Design review: a nanobody against a replication initiator A protein

The target was a replication initiator A N-terminal domain-containing protein from Oscillospiraceae.

Target sequence: MPKESNGRKYFFYLNTFYNWQKTNYVSGTAKLLYYEILGLFNEAKWPESIQLDNYRLMWMVDTRTERVAIAARDKLVKLGFIKYRKGHKGSPNEYILAEYTPQKVSMWSCTTARTI

Starting nanobody, numbered sequentially along the chain: QVQLVESGGGSVQAGGSLRLSCAASGQTDSLQIIGWFRQAPGKEREGVAALYLDDLSAYYADSVKGRFTVSLDNAKNTVYLQMNSLKPEDTALYYCAASEIATGLVGYPEFYDYWGQGTQVTVSA

All structures and binding effects were computed, not measured.

Round 1. Ser30Asn+Glu110Tyr changed binder residues in CDR1 and CDR3, neither in steady contact with the target. Carrying these edits, the binder was predicted to interact far more weakly than the starting design, which remained the baseline. The complex could not be modelled reliably, and the original contacts did not explain the loss.

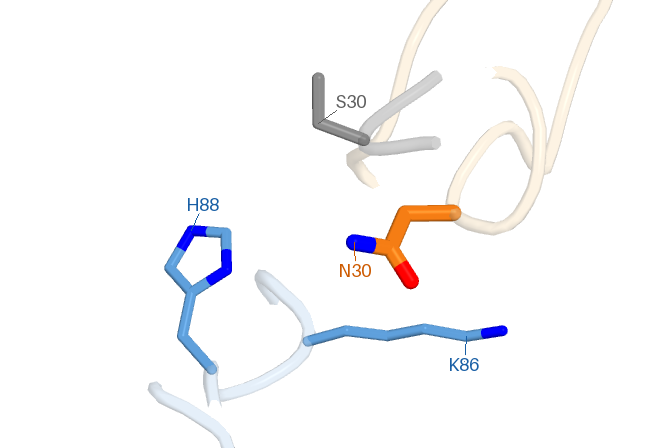
Ser30Asn is shown with target Lys86 and His88, with the old side chain gray, the new one orange and target residues blue. Each close-up shows one of several predicted models, with close polar atoms joined by dashes; some don't hold up in repeat predictions, and the text doesn't count them.

Round 2. Gln32Ala+Ala102Arg altered CDR1's Gln32, which lay against target Tyr84 and Lys86, and CDR3's Ala102, which touched Tyr84 and hydrogen-bonded to it backbone to backbone. Relative to the baseline, the pair lowered predicted affinity and was dropped. Ala32 lost contact, while Arg102 kept the backbone bond but brought positive charge near target Lys86. Lost packing, repulsion or both may have been responsible.

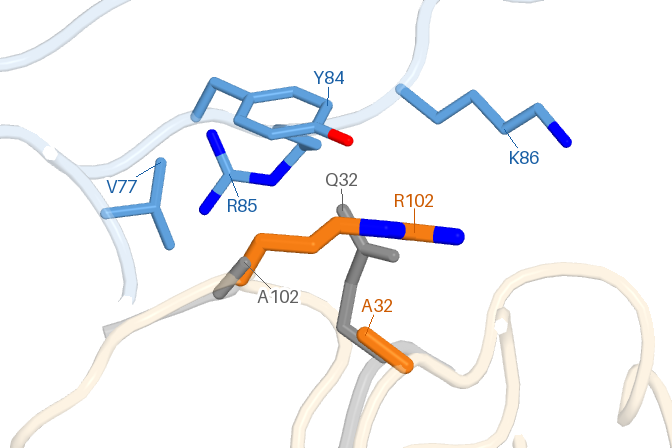
Gln32Ala+Ala102Arg is shown with target Val77, Tyr84, Arg85 and Lys86.

Round 3. Val106Ala shortened a CDR3 side chain that rested on target Trp108. For this variant, the interface was predicted to bind far worse, and the baseline stood. No dependable binding geometry emerged. As the only edit, it suggested that hydrophobic bulk against the tryptophan ring helped anchor the binder.

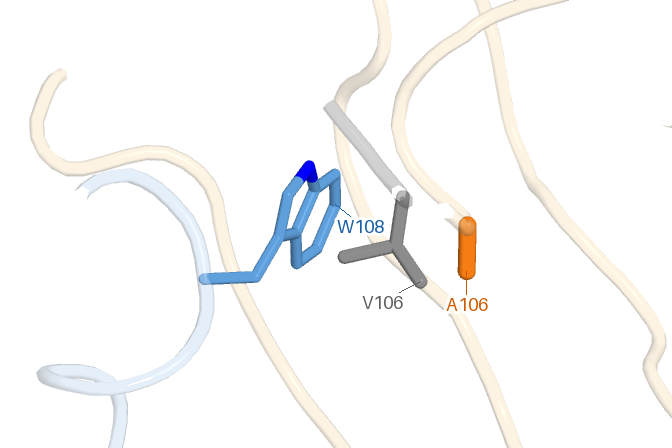
Val106Ala is shown with target Trp108.

Round 4. Gln32Leu replaced the CDR1 glutamine lying against target Tyr84 and Lys86. Predicted binding with Gln32Leu improved, and this became the baseline. Leucine touched the same residues, and probably suited the aromatic ring and the lysine's hydrocarbon stem better than a polar amide had.

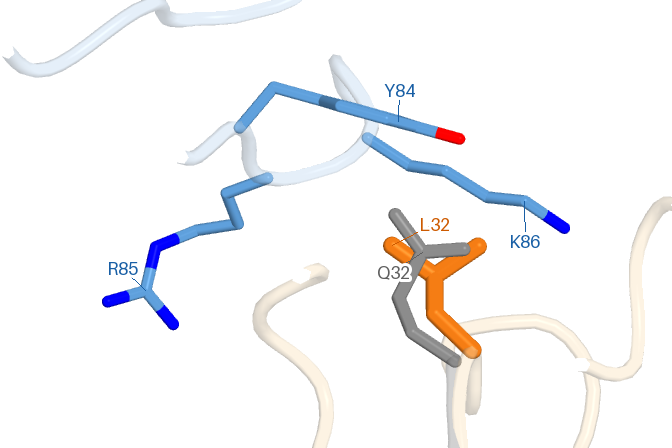
Gln32Leu is shown with target Tyr84, Arg85 and Lys86.

Round 5. Asp55His+Ser57Glu changed CDR2, where Asp55 formed a salt bridge with target Lys78 near the like-charged target Asp74, and Ser57 hydrogen-bonded to the same lysine. With these edits on the binder, computed binding was down, and neither was kept. His55 touched and hydrogen-bonded to Asp74, while Glu57 met target Cys110. The new contacts apparently did not make up for releasing Lys78.

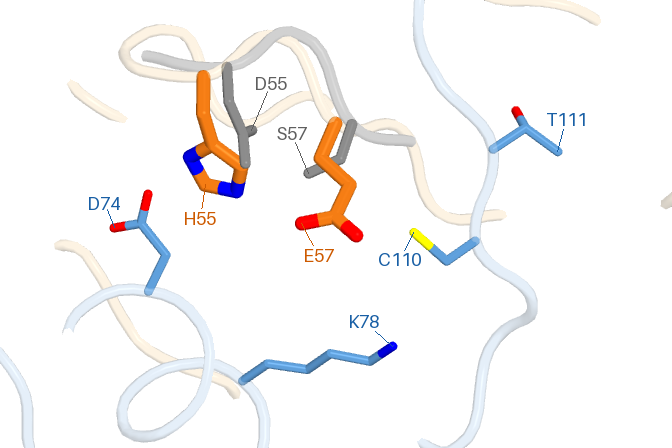
Asp55His+Ser57Glu is shown with target Asp74, Lys78, Cys110 and Thr111.

Round 6. Leu32Tyr+Ala58Asn replaced the binder's leucine against target Tyr84 and Lys86, and a CDR2 alanine whose backbone paired with that of target Thr111. The variant was predicted to be strongly affinity-lowering and was discarded. It could not be placed confidently on the target. Tyrosine may have been too bulky, or asparagine may have disturbed the backbone pairing.

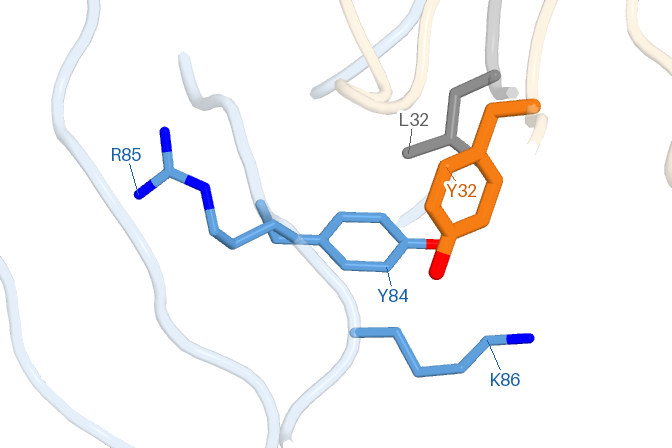
Leu32Tyr is shown with target Tyr84, Arg85 and Lys86.

Round 7. Asp29Gln+Tyr59Gly changed CDR1's Asp29, whose backbone hydrogen-bonded to target Lys86, and CDR2's Tyr59, which lay across target Trp108, Ser109 and Cys110. Carrying both, the binder formed a predicted interaction that roughly matched the baseline, which was retained. Gln29 kept the backbone bond, Gly59 only grazed the target, and binder Tyr60 lost its backbone bond to Ser109. New contacts may have compensated: binder Ala50 reached Trp108, and binder Leu105 and Phe111 reached target Tyr100.

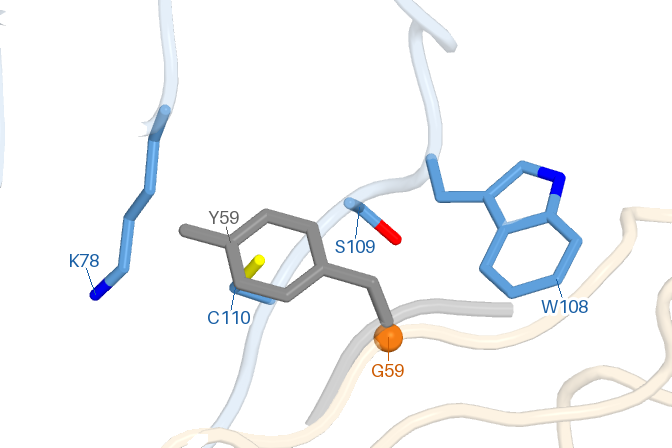
Tyr59Gly is shown with target Lys78, Trp108, Ser109 and Cys110.

Round 8. Leu51Asn+Ile101Phe altered CDR2's Leu51, which just brushed target Ala113, and CDR3's Ile101, which rested against target Lys83 and Arg85. Against the baseline, the pair sharply lowered predicted affinity and was dropped. Asn51 made no lasting contact, and binder Asp54 lost a salt bridge to target Arg73, although Phe101 additionally reached target Tyr84 and Ile96. A polar residue at 51 may have unsettled CDR2, but neither edit was tested alone.

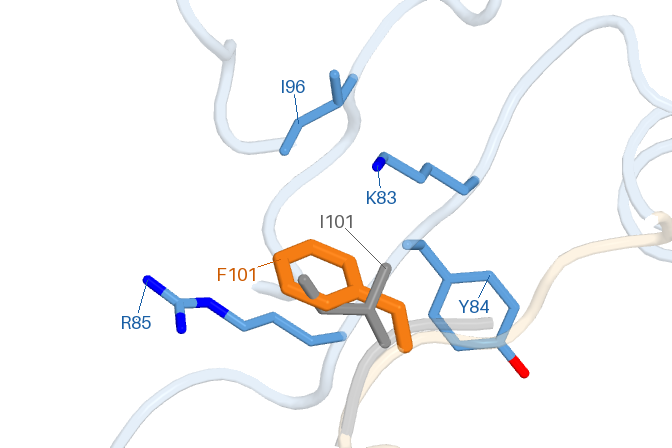
Ile101Phe is shown with target Lys83, Tyr84, Arg85 and Ile96.

Round 9. Asp29Tyr+Tyr59Trp enlarged the binder residue bonded to target Lys86 and the one spanning target Trp108 to Cys110. For this variant, the modelled interface bound about as well, leaving the baseline unchanged. Tyr29 kept its backbone bond and added packing against Lys86, while Trp59 touched target Ser106 and Trp108. Binder Ala58 and Tyr60 lost their backbone bonds to the target, perhaps cancelling any gain.

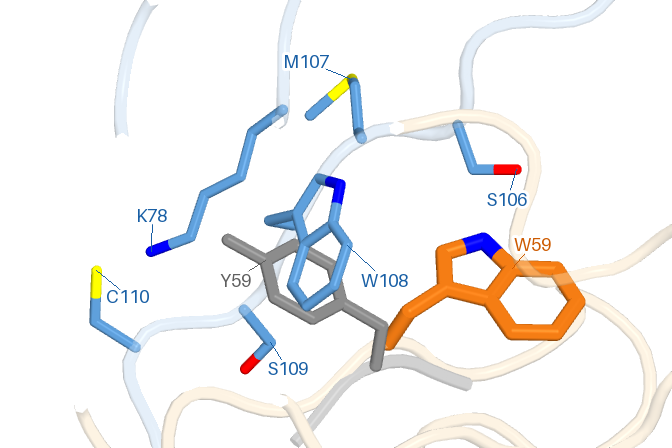
Tyr59Trp is shown with target Lys78 and Ser106 through Cys110.

Round 10. Ala102Leu+Val106Trp enlarged the CDR3 residues that met target Tyr84 and Trp108, respectively. Predicted binding with the pair worsened greatly, and the baseline stood. No reliable complex was obtained. Either larger side chain could have crowded a closely fitting loop.

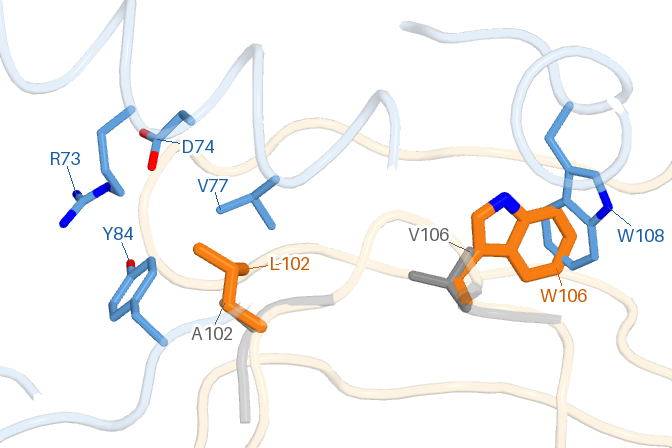
Ala102Leu+Val106Trp is laid onto the earlier design's pose, with target Arg73, Asp74, Val77, Tyr84 and Trp108.

Round 11. Gly104Ala+Val106Ile changed CDR3's Gly104, backbone-bonded to target Val77, and Val106, seated on target Trp108. With these edits on the binder, computed binding was up, and both entered the baseline. Ala104 nestled against target Lys78 and Val105, while Ile106 kept Trp108 and also reached target Ser106. Although some packing elsewhere was lost, the added carbons plausibly filled small gaps; their separate contributions remained unknown.

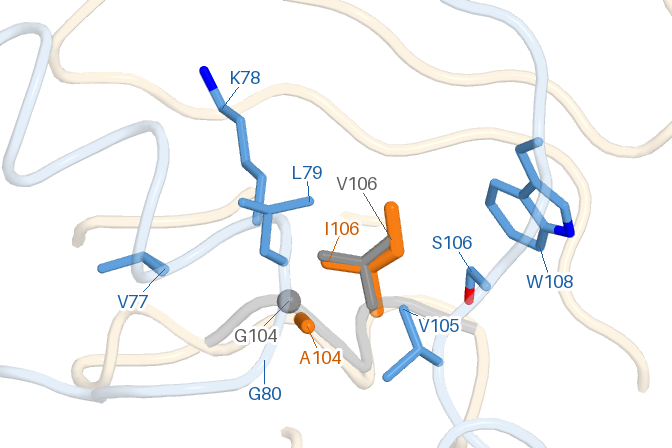
Gly104Ala+Val106Ile is shown with target Val77, Lys78, Val105, Ser106 and Trp108.

Round 12. Tyr59Gln+Ala104Leu replaced binder Tyr59, then touching target Lys78, Trp108 and Cys110, and binder Ala104, against target Lys78 and Val105. The variant was predicted to be affinity-lowering and was set aside. Gln59 lost contact, Leu104 met target Gly80 instead, and binder Tyr60 lost its backbone bond to target Ser109. Since glycine had been tolerated at 59, an oversized residue at 104 seemed the likelier cause, though this was not isolated.

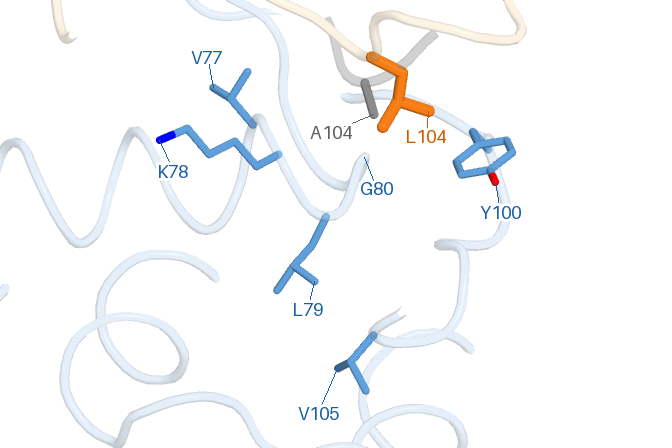
Ala104Leu is shown with target Val77 through Gly80, Tyr100 and Val105.

Round 13. Tyr59His+Ala102Pro changed the same binder tyrosine beside target Trp108, and the alanine backbone-bonded to target Tyr84. Carrying these edits, the binder formed a far weaker predicted interaction than the baseline, and neither was kept. Its position on the target was uncertain. Proline lacks an amide hydrogen and restricts the backbone, so it may have broken the pairing with Tyr84, but histidine could also have contributed.

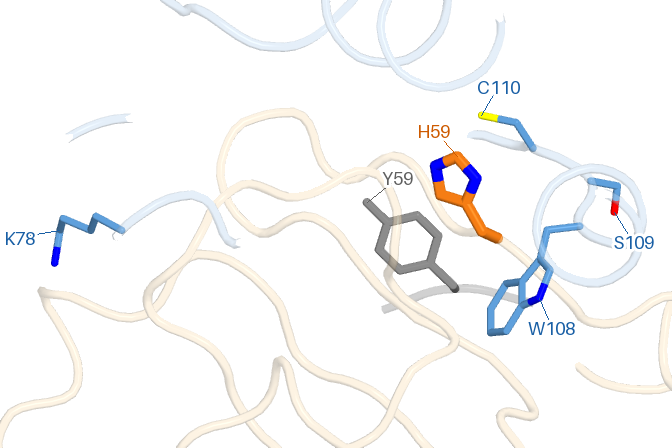
Tyr59His is shown with target Lys78, Trp108, Ser109 and Cys110.

Round 14. Asp55Arg+Ile101Asn replaced the binder's salt-bridge partner for target Lys78 and its isoleucine against target Lys83. Relative to the baseline, the pair greatly lowered expected affinity and was dropped. No trustworthy arrangement emerged. Arginine may have repelled Lys78, and asparagine may have sacrificed nonpolar contact with the stem of Lys83.

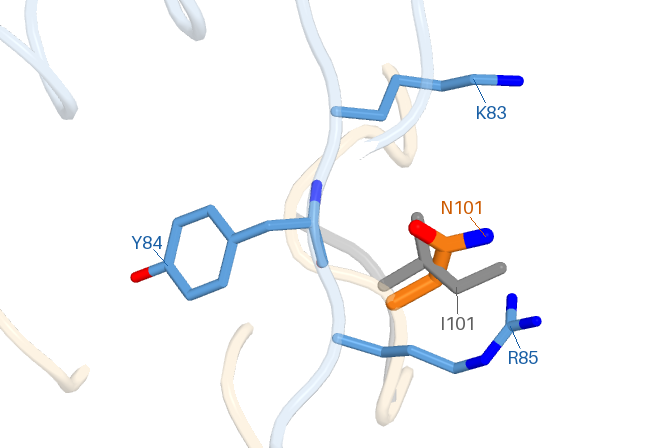
Ile101Asn is laid onto the earlier design's pose, with target Lys83, Tyr84 and Arg85.

Round 15. Ser57Gln lengthened the CDR2 residue hydrogen-bonded to target Lys78. For this variant, the interface was predicted to bind much the same, and serine stayed. Gln57 touched target Cys110 and hydrogen-bonded to target Thr112, apparently an even trade.

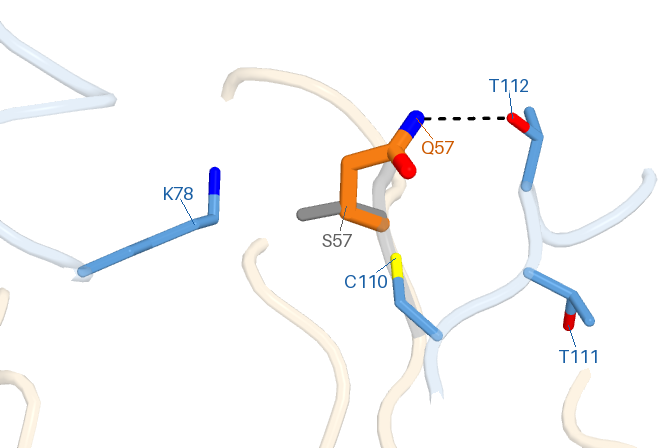
Ser57Gln is shown with target Lys78, Cys110, Thr111 and Thr112.

Round 16. Asp54Ser+Phe111Ala changed CDR2's Asp54, salt-bridged to target Arg73 but close to target Asp74, and CDR3's Phe111, which had no stable target contact. Predicted binding with the pair improved, and both were kept. Ser54 hydrogen-bonded to Arg73 and Asp74, Ala111 stayed out of contact, and binder Ile101 regained target Arg85. Neutral serine probably relieved repulsion while engaging both charges, although an indirect effect of Phe111Ala could not be excluded.

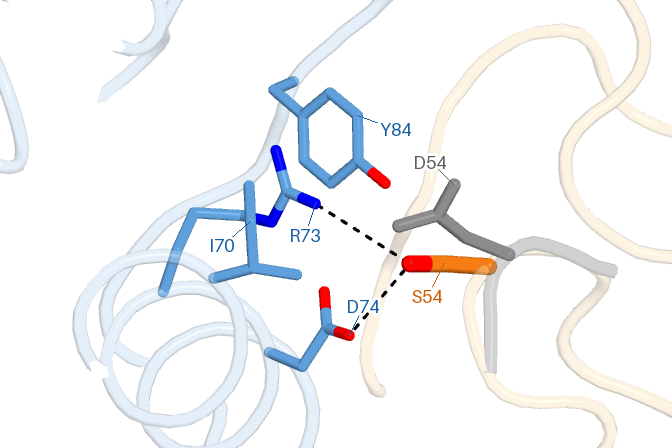
Asp54Ser is shown with target Ile70, Arg73, Asp74 and Tyr84.

The best design carried Gln32Leu+Asp54Ser+Gly104Ala+Val106Ile+Phe111Ala. It was predicted to bind far better than the starting nanobody, with a confidently modelled interface.

Final sequence: QVQLVESGGGSVQAGGSLRLSCAASGQTDSLLIIGWFRQAPGKEREGVAALYLSDLSAYYADSVKGRFTVSLDNAKNTVYLQMNSLKPEDTALYYCAASEIATALIGYPEAYDYWGQGTQVTVSA

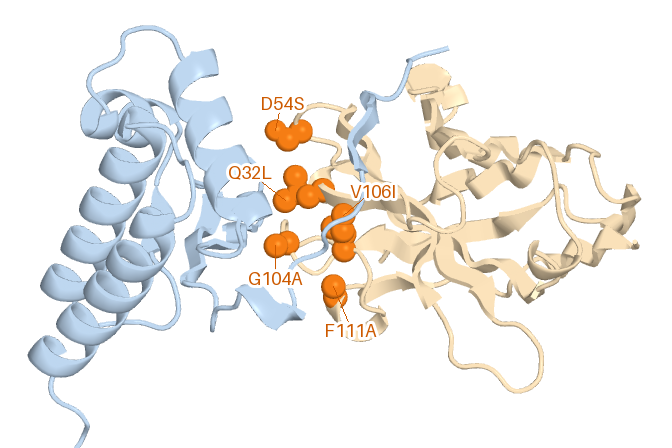
The whole final complex is shown with the target pale blue, the binder pale orange and side chains that differ from the start as orange spheres.

The predictions favored moderately sized nonpolar side chains against this target's aromatic rings and lysine stems: Leu32 against target Tyr84 and Lys86, Ile101 against Lys83 and Arg85, and valine or isoleucine at 106 against Trp108. They favored alanine at binder positions 102 and 104, whose backbones bonded to target Tyr84 and Val77 in the final model. In CDR2, they preferred neutral Ser54 beside target Arg73 and Asp74, and acidic Asp55 for target Lys78. Backbone bonds from binder Leu56, Ala58, Tyr60 and Leu72 held the target's C-terminal stretch, while binder positions 29, 57 and 59 tolerated some substitutions without predicted gain.

The clearest edit to avoid was shrinking binder position 106 to alanine. On evidence from paired edits only, the predictions also disfavored aromatics at 32, 101 or 106, polar replacements at 51 or 101, anything larger than alanine at 102 or 104, and loss of the negative charge at 55.